# A minibinder against the regulator of nucleoside diphosphate kinase

The target is the regulator of nucleoside diphosphate kinase from Rhodobacterales.

Target sequence: MAIPDVTGSTIPRHGKPEAGSGDCKCRLTKADRLGIERFLSFAGNSSVAYSQLMLDLLYQKLQVAVAIEGAAPSDVATFGSYISCVVDGKDIESGVLSFGLVTRAGEIPIHSLLGATLIGMSTGQRTKLLSEDGTTRSLVVTQVGAPFTV

Starting binder: SARARRLKRTFMLLQEQFMEQLMNALEEEEDEESEEEKAARVRRAGRFLGRLRPRYERLWRRAAA

Here is the predicted structure of the unmutated complex.
Amino acid sequence: MAIPDVTGSTIPRHGKPEAGSGDCKCRLTKADRLGIERFLSFAGNSSVAYSQLMLDLLYQKLQVAVAIEGAAPSDVATFGSYISCVVDGKDIESGVLSFGLVTRAGEIPIHSLLGATLIGMSTGQRTKLLSEDGTTRSLVVTQVGAPFTV
Amino acid sequence: SARARRLKRTFMLLQEQFMEQLMNALEEEEDEESEEEKAARVRRAGRFLGRLRPRYERLWRRAAA
Repeated sequence: MAIPDVTGSTIPRHGKPEAGSGDCKCRLTKADRLGIERFLSFAGNSSVAYSQLMLDLLYQKLQVAVAIEGAAPSDVATFGSYISCVVDGKDIESGVLSFGLVTRAGEIPIHSLLGATLIGMSTGQRTKLLSEDGTTRSLVVTQVGAPFTV
Repeated sequence: SARARRLKRTFMLLQEQFMEQLMNALEEEEDEESEEEKAARVRRAGRFLGRLRPRYERLWRRAAA
């Protein structure tokens, strides 16, 4: 008796290589790139001990981000955007993306792990939210744009 | 030590995420970026990773067991 050589050996492929809108891609306007560069320069001369992971996330975005040639699309997270996202499929985080050194209520500072992860993402995109302890959480951007004013 | 293991894992995750973002950017820009611009992006990314690894290695070595 011979063992068949094709029992379940092939895995059906999707019709496409990857899901489309879920890609982890970063797009930055010129203004946002300059703001990130300015912050990184400030952080390098500061006595404040910023998270090295956060700094590296910002440095990474400067290396890989696609340039936005004009006005940012309304669904791209930029400086001053209101952003809503879901962490681990259940925890809602929201606020206005900010370069401010002093965090105000309702702001998501770019010098946080969340803020550094969000800048340049678009509505519907998914990514891993990295933690200092070497774990990850899932992050989905659910809304970008006009702030909720109620 | 537990701290050293966490730092090593953090570096590996950061590198993985970086490579995913780089690959996605290269695929998305195929029609609008020249081959020279794509090559420059890859070289820049390589230099960044080359600086990142030694920094994390120092951190996890300092995390004494």

All structures and binding effects described here are computed predictions, not measurements.

## Q17N and E28D

Gln17, in the binder's first helix, hydrogen-bonds to target Thr127 and the Lys128 backbone, while Glu28, in the binder's loop, forms a salt bridge with target Lys25. Shortening both is predicted to be neutral, so the starting design remains the template, the best design so far. Binder Asn17 bonds to target Gln60 instead, as does the backbone of binder Phe18, and Asp28 keeps the salt bridge. The new bonds may offset those lost.

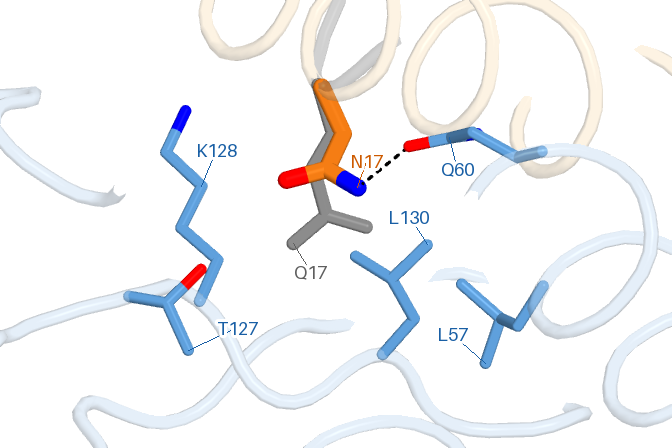
Q17N, with the old side chain gray, the new one orange, and target residues including Gln60, Thr127 and Lys128 blue. These views use one predicted model apiece and draw its polar contacts as dashes; only those that persist from model to model count as bonds in the text.

## F18Y

This change adds a hydroxyl to Phe18, a first-helix binder residue lying against target Gln60, Gln63 and Val64. The calculation disfavors it. No reliable binding pose emerges, so contacts cannot supply a reason.

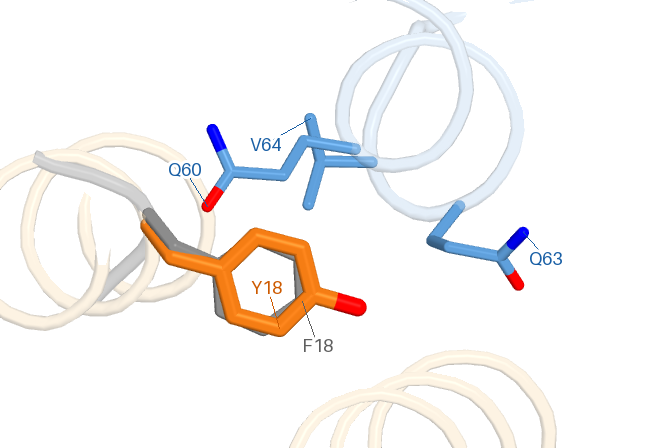
F18Y laid onto the template's pose, beside target Gln60, Gln63 and Val64.

## Q21M

Gln21, in the binder's first helix, rests against target Cys24 and Val64. Methionine is expected to help, and this variant becomes the template. Met21 keeps those neighbors and also reaches target Gln60 and Lys61. A flexible, nonpolar chain probably suits this patch better than an amide, enough to outweigh losing binder Asn24's hydrogen bond and Glu28's salt bridge.

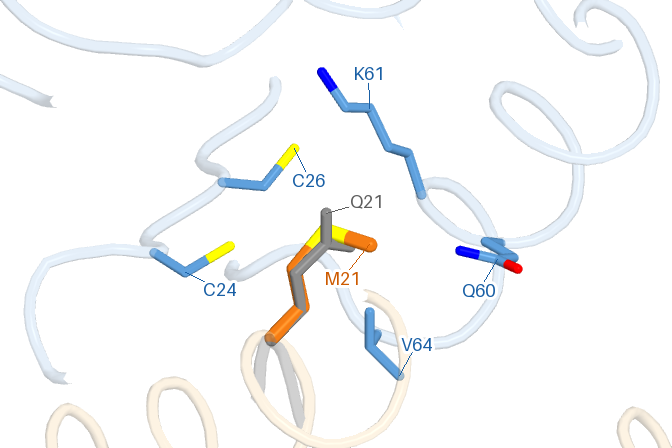
Q21M near target Cys24, Gln60, Lys61 and Val64, with the old binder laid onto the new pose.

## Q15W

Binder Gln15, in the first helix, only grazes target Gln60. The tryptophan variant is inferior by the score. Its ring makes equally little contact and binder Glu28 regains its salt bridge, so the interface offers no clear explanation.

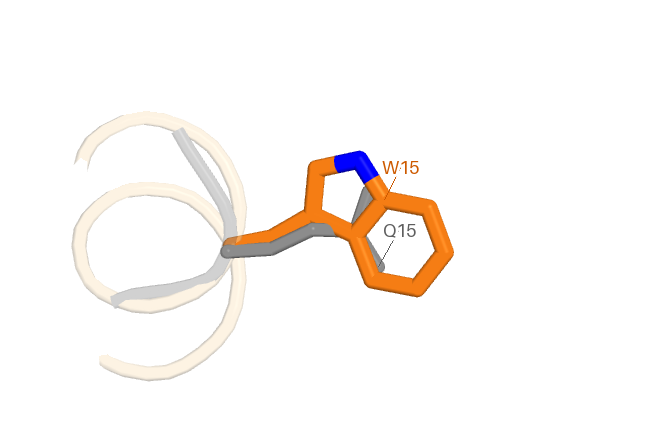
Q15W, with no target residue near enough to draw.

## Y56K

Tyr56, in the binder's second helix, hydrogen-bonds to target Asp56. Lysine here is predicted to be strongly deleterious. The binder can no longer be placed with confidence, leaving the cause uncertain, but a positive charge is apparently no substitute for tyrosine, even beside an acidic partner.

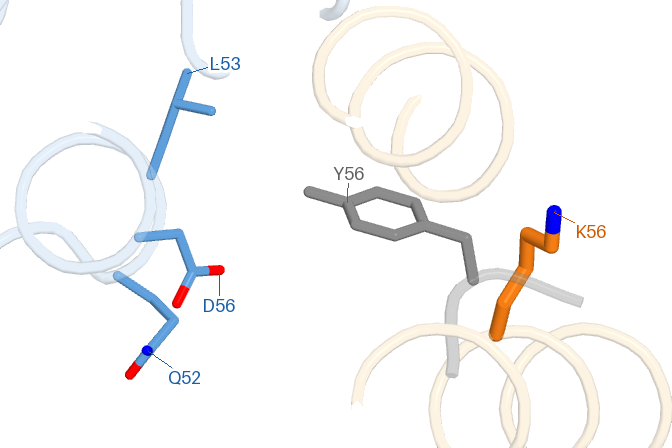
Y56K beside target Gln52, Leu53 and Asp56.

## R9T

Arg9, early in the binder's first helix, brushes target Asp133 and Gly134. Threonine is expected to make little difference, and the template stays. Thr9 retains only a faint contact with Gly134, suggesting there is little here to lose.

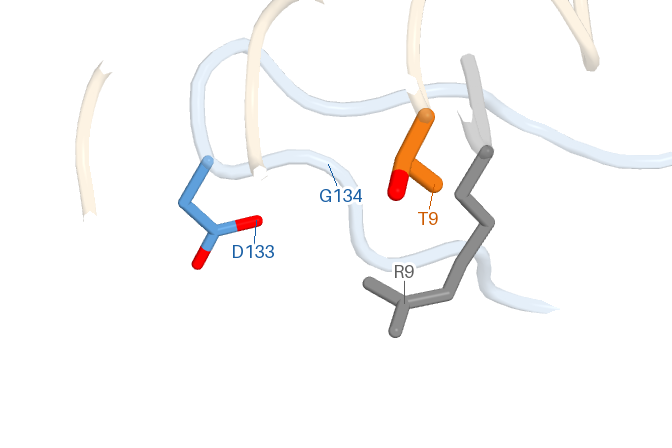
R9T beside target Asp133 and Gly134.

## F48L

Phe48, in the binder's second helix, lies across Tyr59, Gln60 and Gln63 of a target helix. The calculation heavily disfavors leucine. Leu48 touches the same residues, while target Gln63 gains a hydrogen bond from binder Arg44 and loses contact with binder Phe18. A broad aromatic face may cover this surface more fully than a smaller, branched chain can.

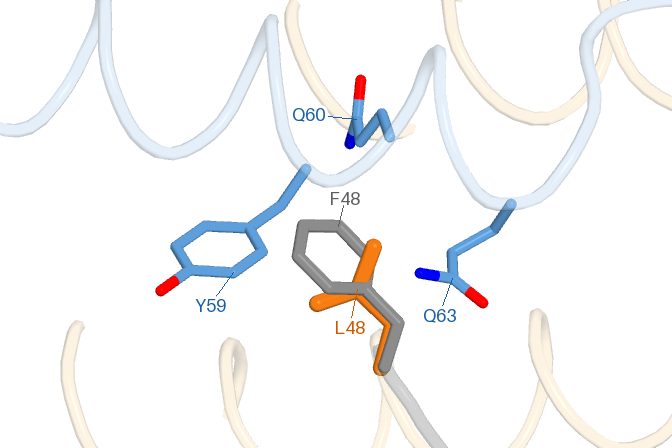
F48L against target Tyr59, Gln60 and Gln63, with the old binder laid onto the new pose.

## R55Y

Binder Arg55, in the second helix, forms a salt bridge with target Asp56. Changing it to tyrosine is expected to hurt badly. The ring leans on target Gln52 and the bridge disappears. Losing that charge pair is the likely cause, and a restored bridge from binder Glu28 to target Lys25 does not compensate.

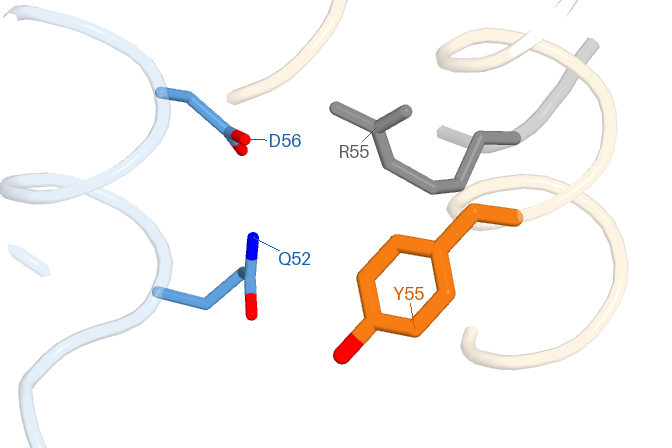
R55Y beside target Gln52 and Asp56.

## Y56F

This change removes the hydroxyl through which binder Tyr56 bonds to target Asp56. By the score, the variant is inferior. Phe56 hardly reaches the aspartate, the binder shifts, and its Leu14 backbone gains a bond to target Gln60. Together with the lysine result, this suggests that the hydroxyl matters and that the ring holds it in place.

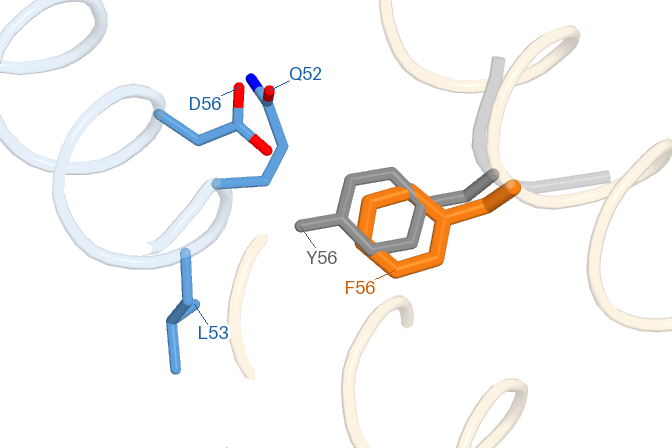
Y56F beside target Gln52, Leu53 and Asp56.

## R41W

Arg41, in the binder's second helix, donates a hydrogen bond to the backbone of target Val64. Tryptophan is predicted to be deleterious. It rests on Val64 without that bond, and the pose moves, with binder Asn24 regaining its bond to target Cys24. Arginine is probably better suited to reaching the exposed carbonyls at the end of a target helix.

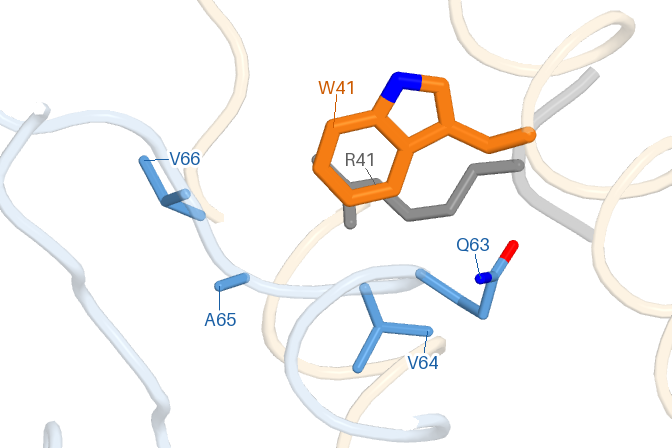
R41W near target Gln63, Val64, Ala65 and Val66.

## E20D and L52Y

In the binder, first-helix Glu20 touches target Cys24, and second-helix Leu52 touches target Asp56. Shortening the former while enlarging the latter is strongly disfavored by the calculation. The resulting pose is unreliable. Tyrosine might crowd the groups around Asp56, but neither change can be singled out.

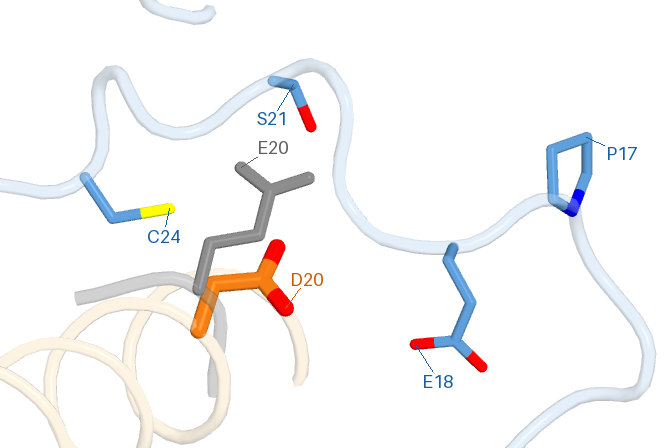
E20D near target Pro17, Glu18, Ser21 and Cys24.

## Q15F

Phenylalanine now replaces binder Gln15, which scarcely meets target Gln60. The score is essentially unchanged, and the template keeps glutamine. As with tryptophan, contact stays marginal and binder Glu28 recovers its salt bridge. The contacts do not reveal why the two rings fare differently.

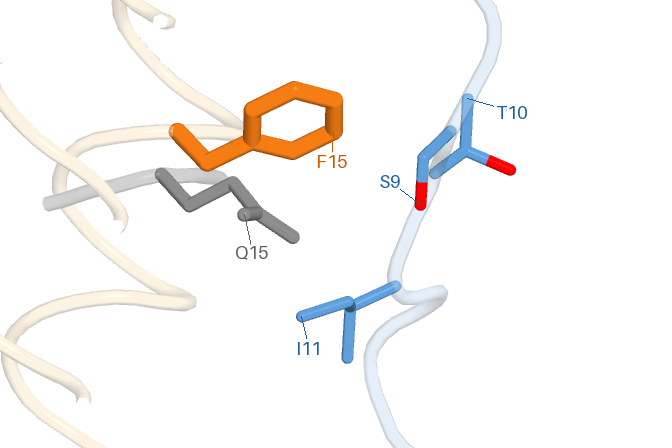
Q15F with target Ser9, Thr10 and Ile11.

## F18Y with Met21 present

Binder Phe18, still against target Gln60, Gln63 and Val64, again becomes tyrosine, now in the template carrying Q21M. This variant is far inferior by the score. Tyr18 keeps the same neighbors, so no lost contact explains the result. One possibility is that its hydroxyl sheds water without finding a hydrogen-bond partner.

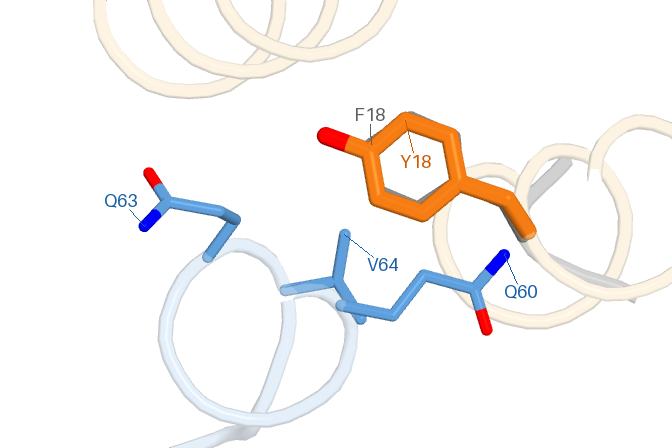
F18Y against target Gln60, Gln63 and Val64.

## L22R

Leu22, in the binder's first helix, makes a hydrophobic contact with target Val64. Arginine is expected to hurt. It finds no lasting partner, binder Leu14 leaves target Leu130, and binder Gln17 trades its bonds to target Thr127 and Lys128 for one to Gln60. Binder Glu30 and Arg41 gain contacts with target Lys25 and Val64 respectively, but these apparently cannot make up for the losses.

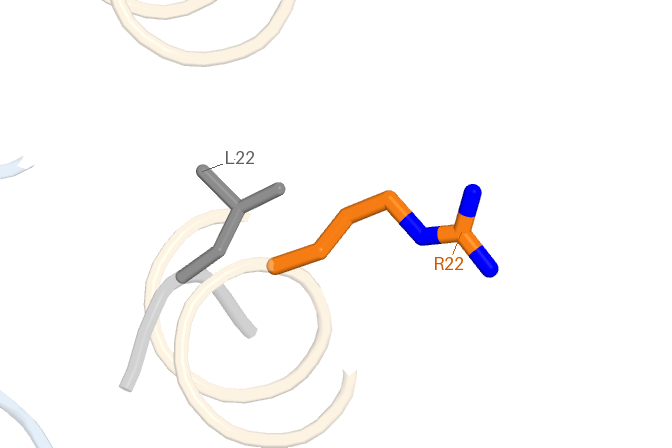
L22R, with the old binder laid onto the new pose and no target residue near enough to draw.

## T10I and E28D

Thr10, in the binder's first helix, touches target Leu53, while the binder's loop residue Glu28 only skims target Lys25. Together the changes are predicted to be beneficial, and both enter the template.

Ile10 lies against Glu132 and Gly134 of the target, and Asp28 forms a salt bridge with Lys25. Binder Glu20 and Asn24 also gain bonds to the target's Cys24 backbone. Added nonpolar surface and a better placed charge may both contribute, but neither change is tested alone, and E28D also appears in the earlier neutral pair.

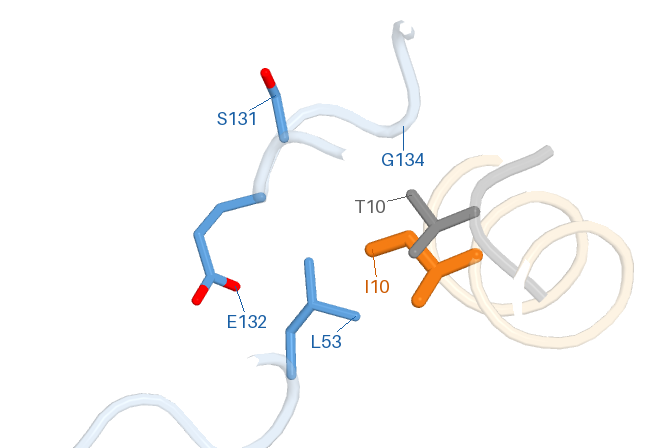
T10I among target Leu53, Ser131, Glu132 and Gly134.

## N24Y

Asn24, late in the binder's first helix, touches target Cys24 and Lys25 and bonds to the Cys24 backbone. The calculation neither favors nor disfavors tyrosine, so asparagine stays. Tyr24 keeps only the Lys25 contact, and binder Glu20 also loses its bond to Cys24. These bonds may be worth little, or the ring's packing may offset their loss.

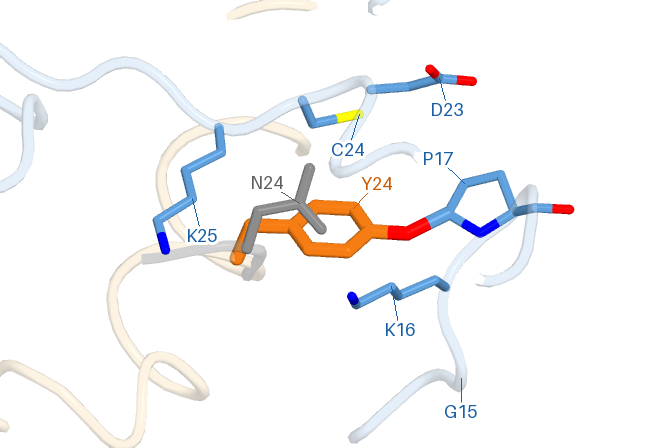
N24Y near target residues including Asp23, Cys24 and Lys25.

## F18L

Leucine replaces binder Phe18, whose ring contacts target Gln60, Gln63 and Val64. The variant is superior by the score and becomes the template. Leu18 keeps Gln60 and Val64 but releases Gln63. Elsewhere in the binder, the Leu14 backbone bonds to target Gln60, Arg41 settles against target Val64, and Glu20 loses its bond to target Cys24. Given both tyrosine results, this site seems to prefer a compact nonpolar group, perhaps because it lets neighbors fit more closely.

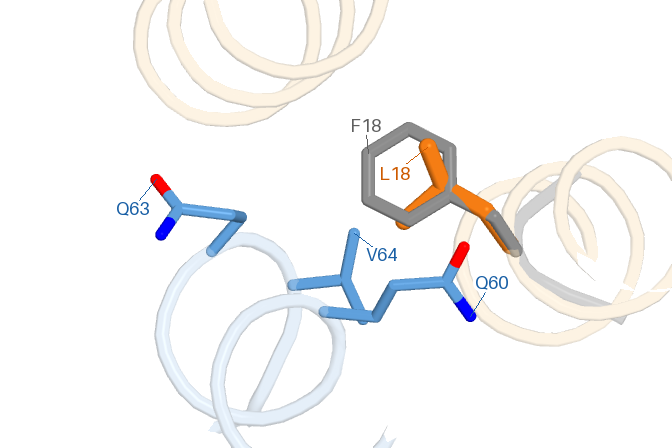
F18L beside target Gln60, Gln63 and Val64.

## The design with T10I, F18L, Q21M and E28D

The best design overall carries these four changes. It is far superior to the start by the score, and its interface is predicted with confidence.

Final binder: SARARRLKRIFMLLQEQLMEMLMNALEDEEDEESEEEKAARVRRAGRFLGRLRPRYERLWRRAAA

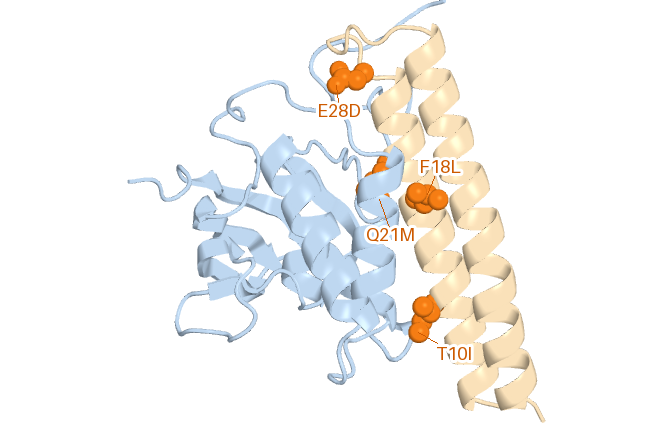
The final complex, with the target pale blue, the binder pale orange, and the side chains from T10I, F18L, Q21M and E28D as orange spheres.

## What this target wants from a binder

The predictions favor nonpolar binder side chains along the target helix from Tyr59 to Val64: leucine at 18 and 22, methionine at 21 and phenylalanine at 48. Size must suit each site, since replacing phenylalanine with leucine is expected to help at 18 but hurt greatly at 48.

Around that patch, they favor specific polar partners: binder Arg55 and Tyr56 for target Asp56, and binder Arg41 for the target backbone at Val64 and Ala65. Binder Ile10 and Asp28 are favored as a pair. In the final model, binder Leu13 and Leu14 cover target Leu130, and binder Glu16 and Gln17 engage target Lys128, though no variant isolates their contributions.

The calculation argues against tyrosine at binder position 18, arginine at 22, tryptophan at 15, aromatic replacements for the arginines at 41 and 55, and loss of the hydroxyl at 56. It tolerates threonine at 9, phenylalanine at 15 and tyrosine at 24, with no predicted gain.